Researcher: The target is a GNAT family N-acetyltransferase. What is the site like?

Modeller: It spans a stretch of β-sheet, nearby loops and an acidic helix. Every structure and outcome here is computed, with nothing measured experimentally.

Researcher: The target sequence is MDEELAAVLEPVLRDLRATCAVRPVVREERDDTIGELVMLYEPDGSGVGLVPRFGGSAAERTADFADQAQDWAVEALCAELRPAVWPECPDHPDSHPLAAGVVRGVAVWSCPRSRRVAARVGELGGPVMS

The starting design, a 74-residue minibinder, is PRYFLLYLKARGRDREAVREAAREFLDEIRAALKSIDERTVERVKRKFERLMERFERRGGFNRVFYFRIRLDDE

In silico complex, binder last:
Amino acid sequence: MDEELAAVLEPVLRDLRATCAVRPVVREERDDTIGELVMLYEPDGSGVGLVPRFGGSAAERTADFADQAQDWAVEALCAELRPAVWPECPDHPDSHPLAAGVVRGVAVWSCPRSRRVAARVGELGGPVMS
Amino acid sequence: PRYFLLYLKARGRDREAVREAAREFLDEIRAALKSIDERTVERVKRKFERLMERFERRGGFNRVFYFRIRLDDE
């Protein structure tokens, strides 16, 4: 994985590891049609591909990966018979997940209802030590 | 193990176009997966339906959806 890709992806993987009830198996892979991608696998062997976006700022690319990782989290949580809401919105728990986006050049998780920024991508859950 | 690849590129926020694509895709799944057991077909259908619901809720995006769905039971 090139250094630039790793830098934009790592905050997303940290948030998954720190706050999602199910942890992905992460593998770099190559697809004949789309080229390089990062696969997140569910325990049943199905998976979601995080496909690199061409262009955009580092923040936009990180937010795009966060959005794709949310697709994986929903599927993984469903498979484990858990509430399929990740990340939880602190203001509206079990209602809607936070939405990834870019605010003032920073990749963030925001409440889609109020637009309030809950955390920077990579900083979910506050001071969580690994 | 055999996989079903679901690869979509989402553009715009046209809900009617999304519904039409979903209907066409489900018809293609039924036709293409006749030799696959019904439980597996239903699992693929449910994954696709969840994907389409999330896509509609987010509106249109300029991004891809890449799902690799295992067809063999564990």

How do they meet?

Modeller: In the model, the binder's second strand pairs with the target's backbone at Gly47 and Gly49, while its second helix and the following loop face the target's Asp67, Asp71 and Glu75.

Researcher: What does Tyr7Arg/Gly60Asn do to that design?

Modeller: Predicted binding is improved. The binder's Tyr7 rests against the target's Ile34, whereas Arg7 forms a salt bridge with Asp31 and a hydrogen bond to Thr33. Binder position 60 has no lasting contact either way. The new charge pair is a plausible cause, though the mutations are not tested separately. Both carry forward into the best design so far.

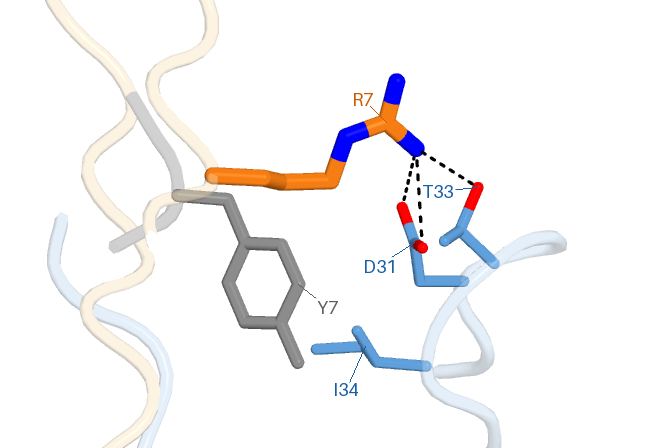
Tyr7Arg near the target's Asp31, Thr33 and Ile34, with the old side chain gray, the new one orange and target residues blue. Dashes in these pictures mark polar contacts in a single prediction; the text follows the consensus of the predictions, so the two can differ.

Researcher: What about Arg50Tyr, in the second helix?

Modeller: The modelled interface deteriorates sharply. Arg50 pairs with the target's Glu75 and lies against Cys78; tyrosine only packs against Val74. The binder's Lys47 also loses its salt bridge to Glu75, so a neutral ring here seems to leave that acid without its partners.

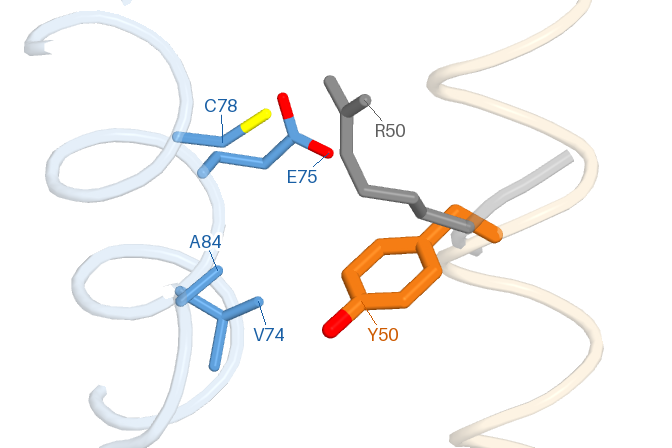
Arg50Tyr with the target's Val74, Glu75 and Cys78.

Researcher: And Lys47Ser/Arg50Leu/Ile69Gln?

Modeller: Predicted binding is greatly reduced, and the binder can no longer be placed reliably. Both positive partners of the target's Glu75 are gone, a likely cause. However, the binder's Ile69, which only grazes the target's Ser46, changes too, so no single mutation can be blamed.

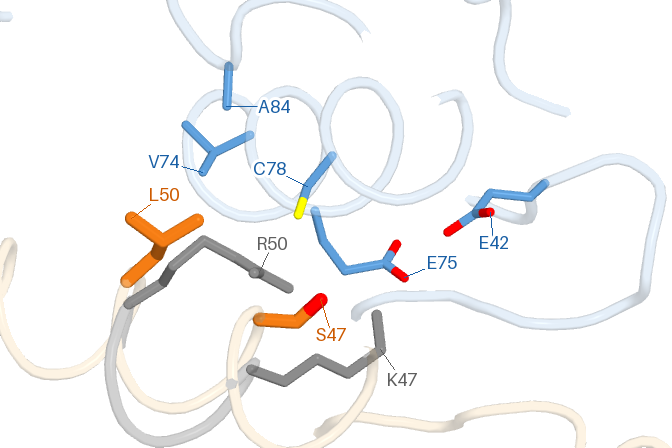
Lys47Ser and Arg50Leu with the target's Glu42, Glu75 and Cys78.

Researcher: How does Val64Lys fare?

Modeller: It is predicted to be neutral. This binder loop residue keeps touching the target's Val51 and now reaches Ile34, but finds no charged partner, and the binder's Arg7 loses its hydrogen bond to Thr33. Valine stays.

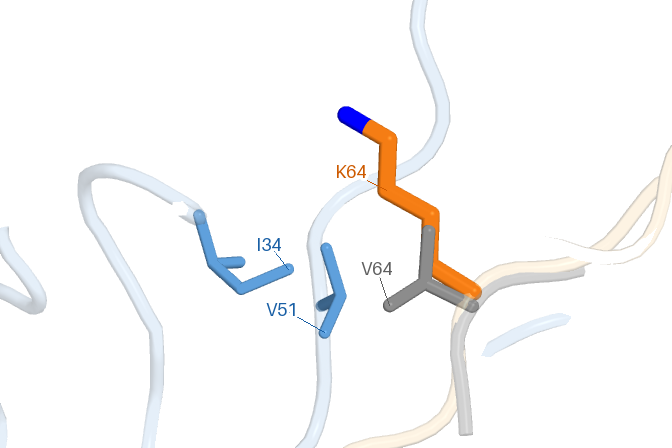
Val64Lys beside the target's Ile34 and Val51.

Researcher: What happens with Ala32Glu/Val64Pro/Tyr66Phe?

Modeller: The modelled interface improves, making this the best design so far. Phe66 gives up tyrosine's hydrogen bond to the target's Asp31, but keeps the backbone pairing with Gly49 and the packing against Asp31, Ile34, Leu37 and Met39. Pro64 still touches the target's Val51, Glu32 has no steady contact, and the binder's Lys9 now meets Ile34. Phenylalanine may suit this largely hydrophobic patch and proline may stiffen the loop, but the credit belongs to the set.

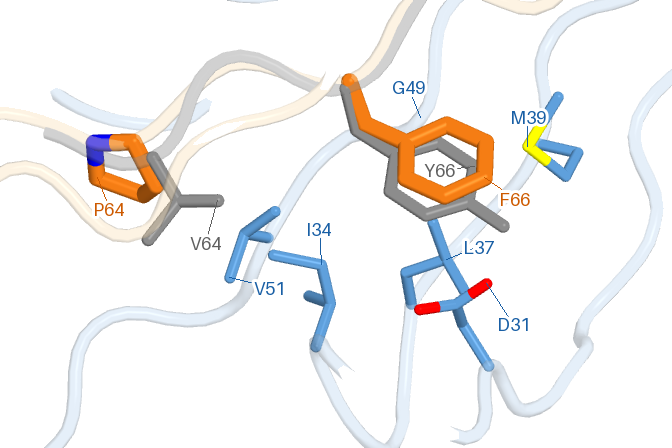
Tyr66Phe and Val64Pro with the target's Asp31, Ile34, Leu37, Met39, Gly49 and Val51.

Researcher: From there, what does Arg63Gln/Phe65Val/Arg70Lys give?

Modeller: It is predicted to weaken binding. The binder's Arg63 forms salt bridges with the target's Asp67 and Asp71; glutamine instead hydrogen-bonds to the backbone of Val51. Binder position 65 has no steady contact before or after, and Lys70 keeps arginine's contacts with the target's Asp44 and Ser46. The lost charge is the main suspect.

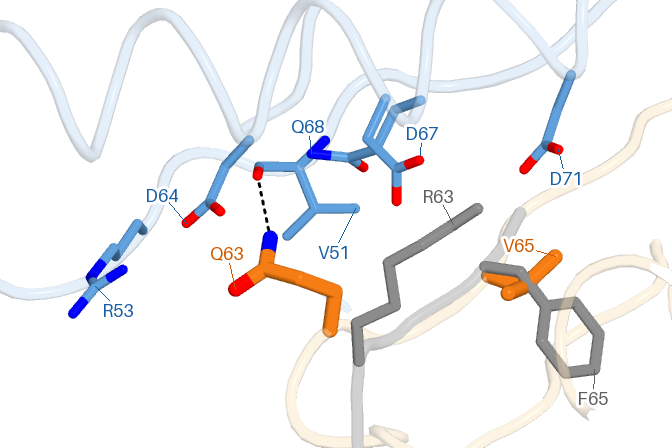
Arg63Gln and Phe65Val with the target's Val51, Asp67, Gln68 and Asp71.

Researcher: And just Arg63Gln/Arg70Lys?

Modeller: Again, predicted binding is reduced. Gln63 touches the target's Val51 and Gln68 but lacks the salt bridges, while Lys70 preserves the old contacts. The decline therefore does not require Phe65Val.

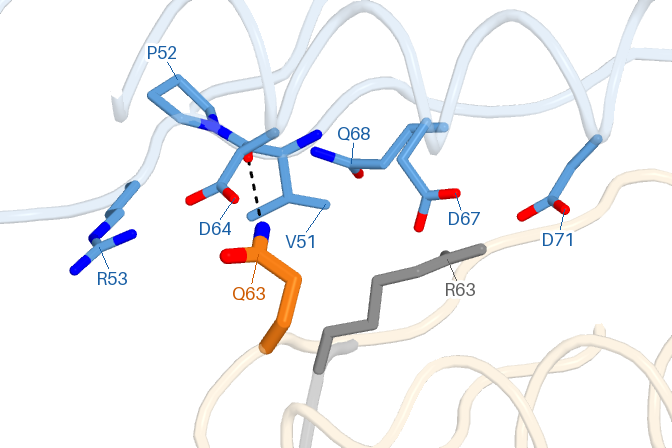
Arg63Gln among the target's Val51, Asp67, Gln68 and Asp71.

Researcher: What about Tyr3Trp/Arg68Lys/Arg70Met, on the binder's strands?

Modeller: That variant is predicted to be strongly deleterious. Trp3 loses tyrosine's hydrogen bond to the target's Asp44 backbone and its packing against Gly45. Lys68 gains a salt bridge with the target's Glu29 but drops the hydrogen bond to Gly45, and Met70 shifts from Asp44 to Gly45. A looser hold on this turn may explain it, though each mutation's share is unknown.

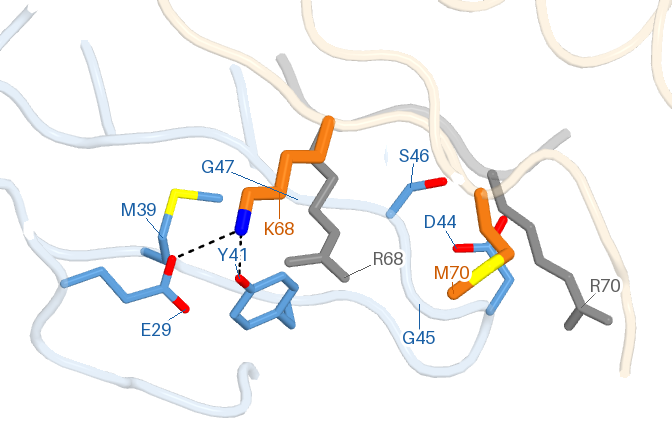
Arg68Lys and Arg70Met with the target's Glu29, Tyr41, Asp44 and Gly45.

Researcher: How does Asn62Asp/Arg63Gln compare?

Modeller: The modelled interface deteriorates. Binder position 62 has no stable contact in either form, and Gln63 trades the salt bridges for glancing contact with the target's Asp64 and Gln68. Both mutations make the loop less positive, which probably suits the acidic helix poorly.

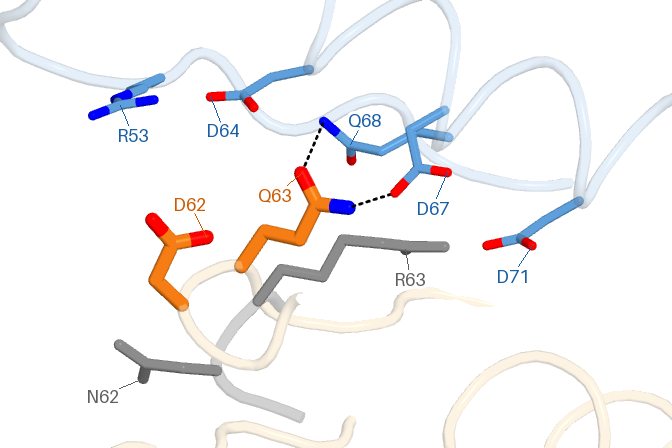
Arg63Gln and Asn62Asp with the target's Asp64, Asp67, Gln68 and Asp71.

Researcher: What does Arg63Gln do alone?

Modeller: On its own it is predicted to weaken binding. Glutamine merely brushes the target's Val51, Pro52, Arg53 and Asp64. The binder's Arg58 picks up a salt bridge to Asp71, apparently without making up for those lost. This isolates Arg63 as worth keeping.

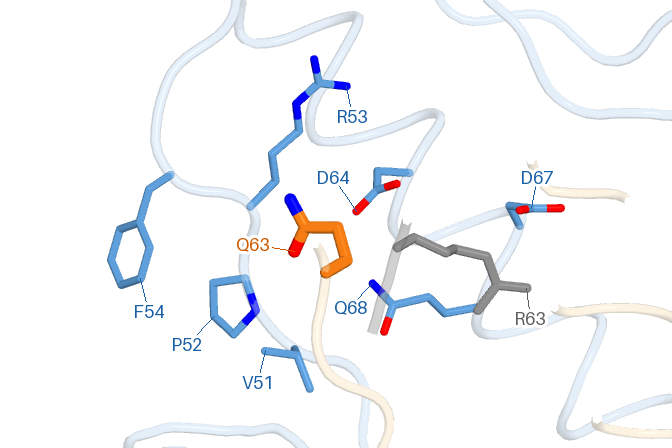
Arg63Gln near the target's Val51, Pro52, Arg53 and Asp64.

Researcher: And Arg2Pro/Arg63Gln?

Modeller: Predicted binding is markedly reduced. Gln63 again lacks the salt bridges and lies against the target's Arg53. Binder position 2 has no steady contact, but its neighbor Tyr3 stops packing against the target's Gly45. Proline may add to the cost by disturbing the start of that strand.

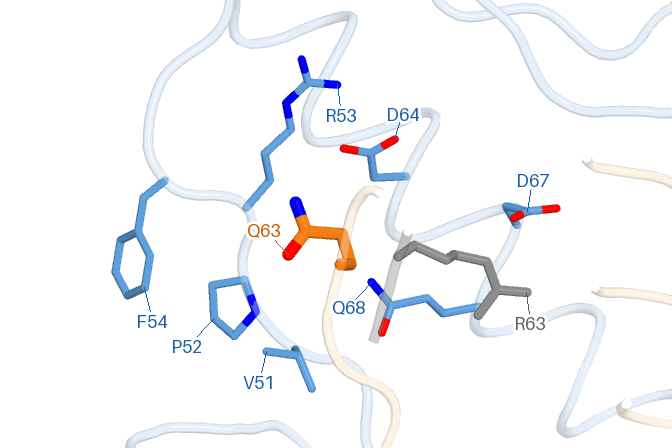
Arg63Gln near the target's Val51, Arg53 and Asp67.

Researcher: What about Leu8Ile, in the first strand?

Modeller: It is predicted to be deleterious. Leu8 only skims the target's Ile34, and isoleucine makes no lasting contact. Elsewhere, the binder's Phe67 loses its packing against Glu75. Branching nearer the backbone might alter the binder's own packing, but the contacts offer no clear explanation.

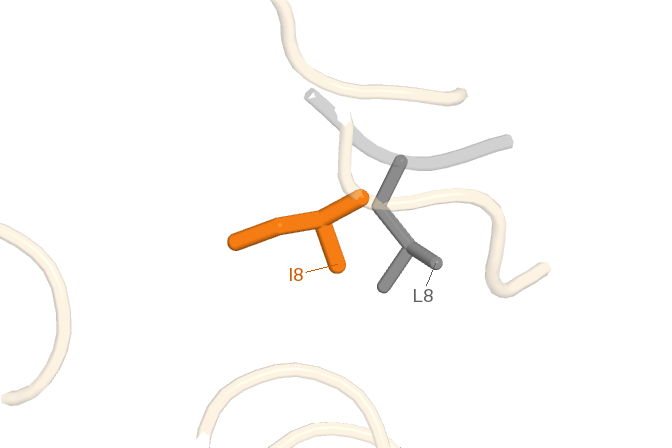
Leu8Ile, with no target residue near enough to draw.

Researcher: How does Phe65Val fare alone?

Modeller: This mutation is predicted to be beneficial, and it joins the best design so far. Neither side chain holds a steady target contact, and the binder's Arg7 simply trades its hydrogen bond to Thr33 for packing. The contacts do not account for the gain, although valine generally favors strands. In the earlier combination, Arg63Gln probably masked the benefit.

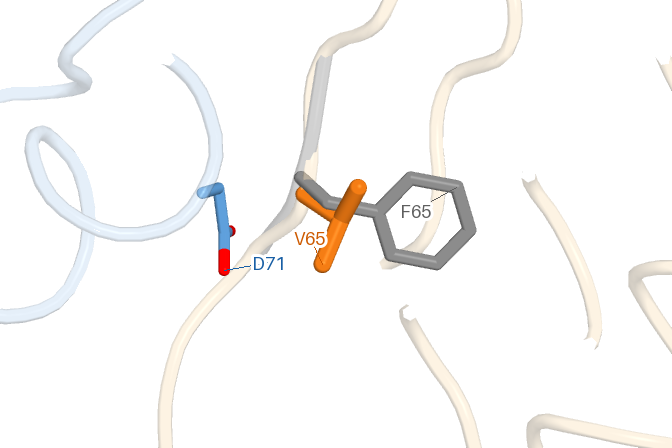
Phe65Val near the target's Asp71.

Researcher: With that included, what does Arg63Pro do?

Modeller: Predicted binding is reduced. Proline packs against the target's Val51 but abandons Asp67, Gln68 and Asp71. As with glutamine, an uncharged side chain seems unable to replace arginine's salt bridges.

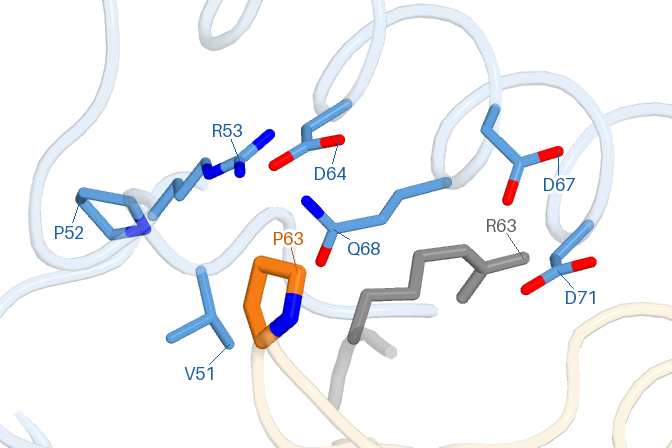
Arg63Pro with the target's Val51, Asp67, Gln68 and Asp71.

Researcher: And Arg68Glu?

Modeller: It is predicted to weaken binding severely, leaving no dependable bound arrangement. The binder's Arg68 lies across the target's Met39 and Tyr41, hydrogen-bonds to the Gly45 backbone and pairs its own backbone with Gly47. Glutamate is shorter, cannot donate that side-chain hydrogen bond and may be repelled by the target's nearby Glu29.

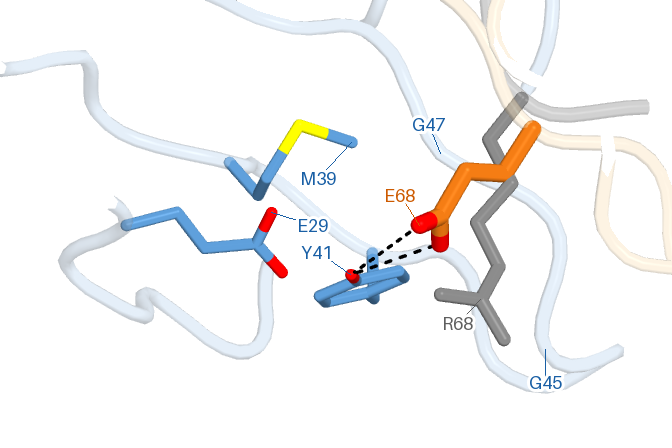
Arg68Glu with the target's Glu29, Met39, Tyr41, Gly45 and Gly47.

Researcher: What does Asn62Asp give by itself?

Modeller: The modelled interface deteriorates. Neither residue steadily touches the target, so direct contacts do not explain it. Added negative charge facing an acidic surface, or a changed loop shape, could be responsible.

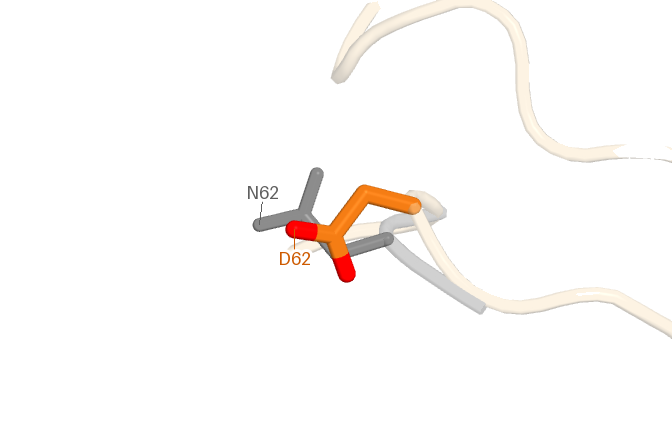
Asn62Asp, with no target residue within drawing range.

Researcher: How about Leu6Ile?

Modeller: That mutation is predicted to be deleterious. Binder position 6 makes no steady contact, yet the binder's Tyr3, Arg68 and Arg70 each lose an interaction with the target's Asp44–Gly45 turn. Leucine may help position the strands that hold it.

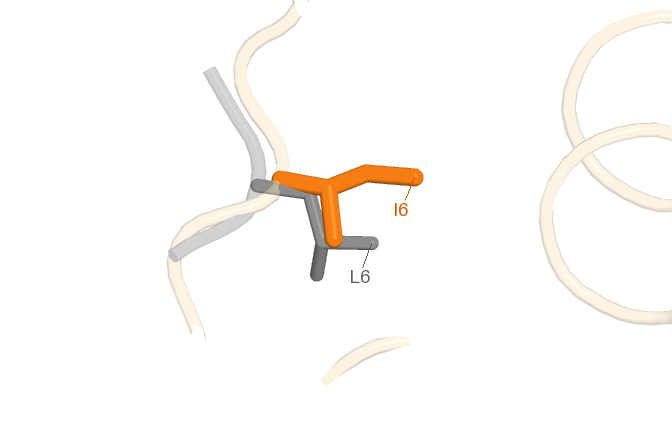
Leu6Ile, with no target residue close enough to show.

Researcher: And Arg63Gln, now that Val65 is present?

Modeller: Here predicted binding is greatly reduced. Gln63 hydrogen-bonds to the target's Gln68, and the binder's Arg58 gains interactions with Asp67 and Asp71, but Arg63's salt bridges are lost. The contacts do not show why the penalty is larger in this background.

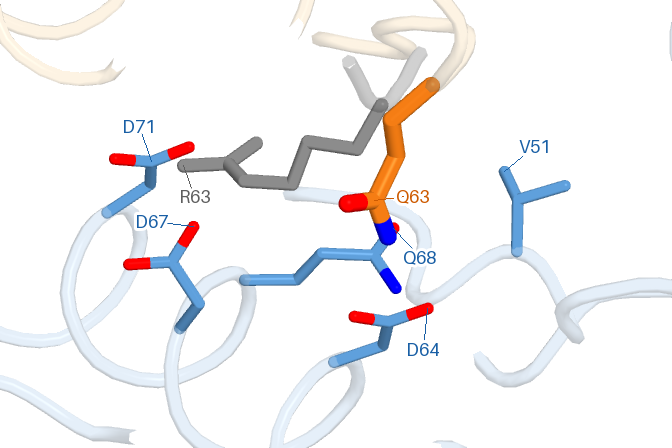
Arg63Gln with the target's Asp67, Gln68 and Asp71.

Researcher: Which design is best overall?

Modeller: The one carrying Tyr7Arg/Ala32Glu/Gly60Asn/Val64Pro/Phe65Val/Tyr66Phe. Its predicted binding is greatly improved over the start, and its interface is modelled with confidence.

Its sequence is PRYFLLRLKARGRDREAVREAAREFLDEIRAELKSIDERTVERVKRKFERLMERFERRGNFNRPVFFRIRLDDE

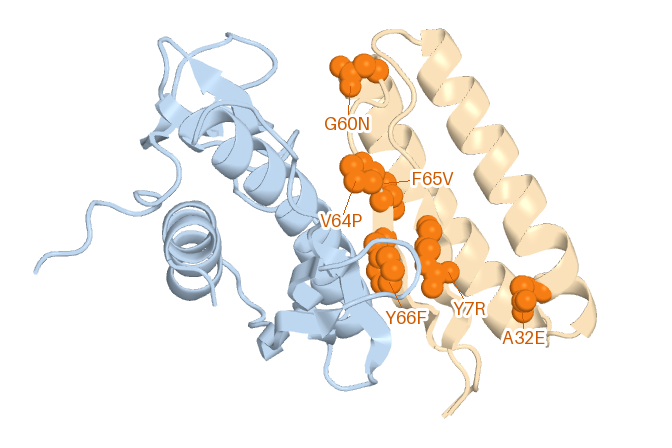
The final complex, with the target pale blue, the binder pale orange and side chains that differ from the start as orange spheres.

Researcher: So what does this target want from a binder?

Modeller: The predictions favor long, positive side chains along its acidic helix: the binder's Lys47 and Arg50 for Glu75, Arg54 for Asp71, Arg58 for Asp67, and Arg63 for both aspartates. Single mutations support Arg50 and Arg63 most directly. Arg7, facing the target's Asp31, fits the same pattern.

They also favor a strand paired with the target's Gly47 and Gly49. On it, aromatic Phe66 covers the target's Ile34, Leu37 and Met39, Phe67 lies against Val48, and Arg68 spans Met39 and Tyr41. The binder's Tyr3, Arg68 and Arg70 hold the target's Asp44–Gly45 turn with hydrogen bonds. Behind these contacts, valine is preferred at binder position 65, and leucine at 6 and 8.

What the predictions disfavor is removing the charge at binder positions 50 or 63, placing an acid at 62 or 68, and swapping those leucines for isoleucine, even though they hardly touch the target.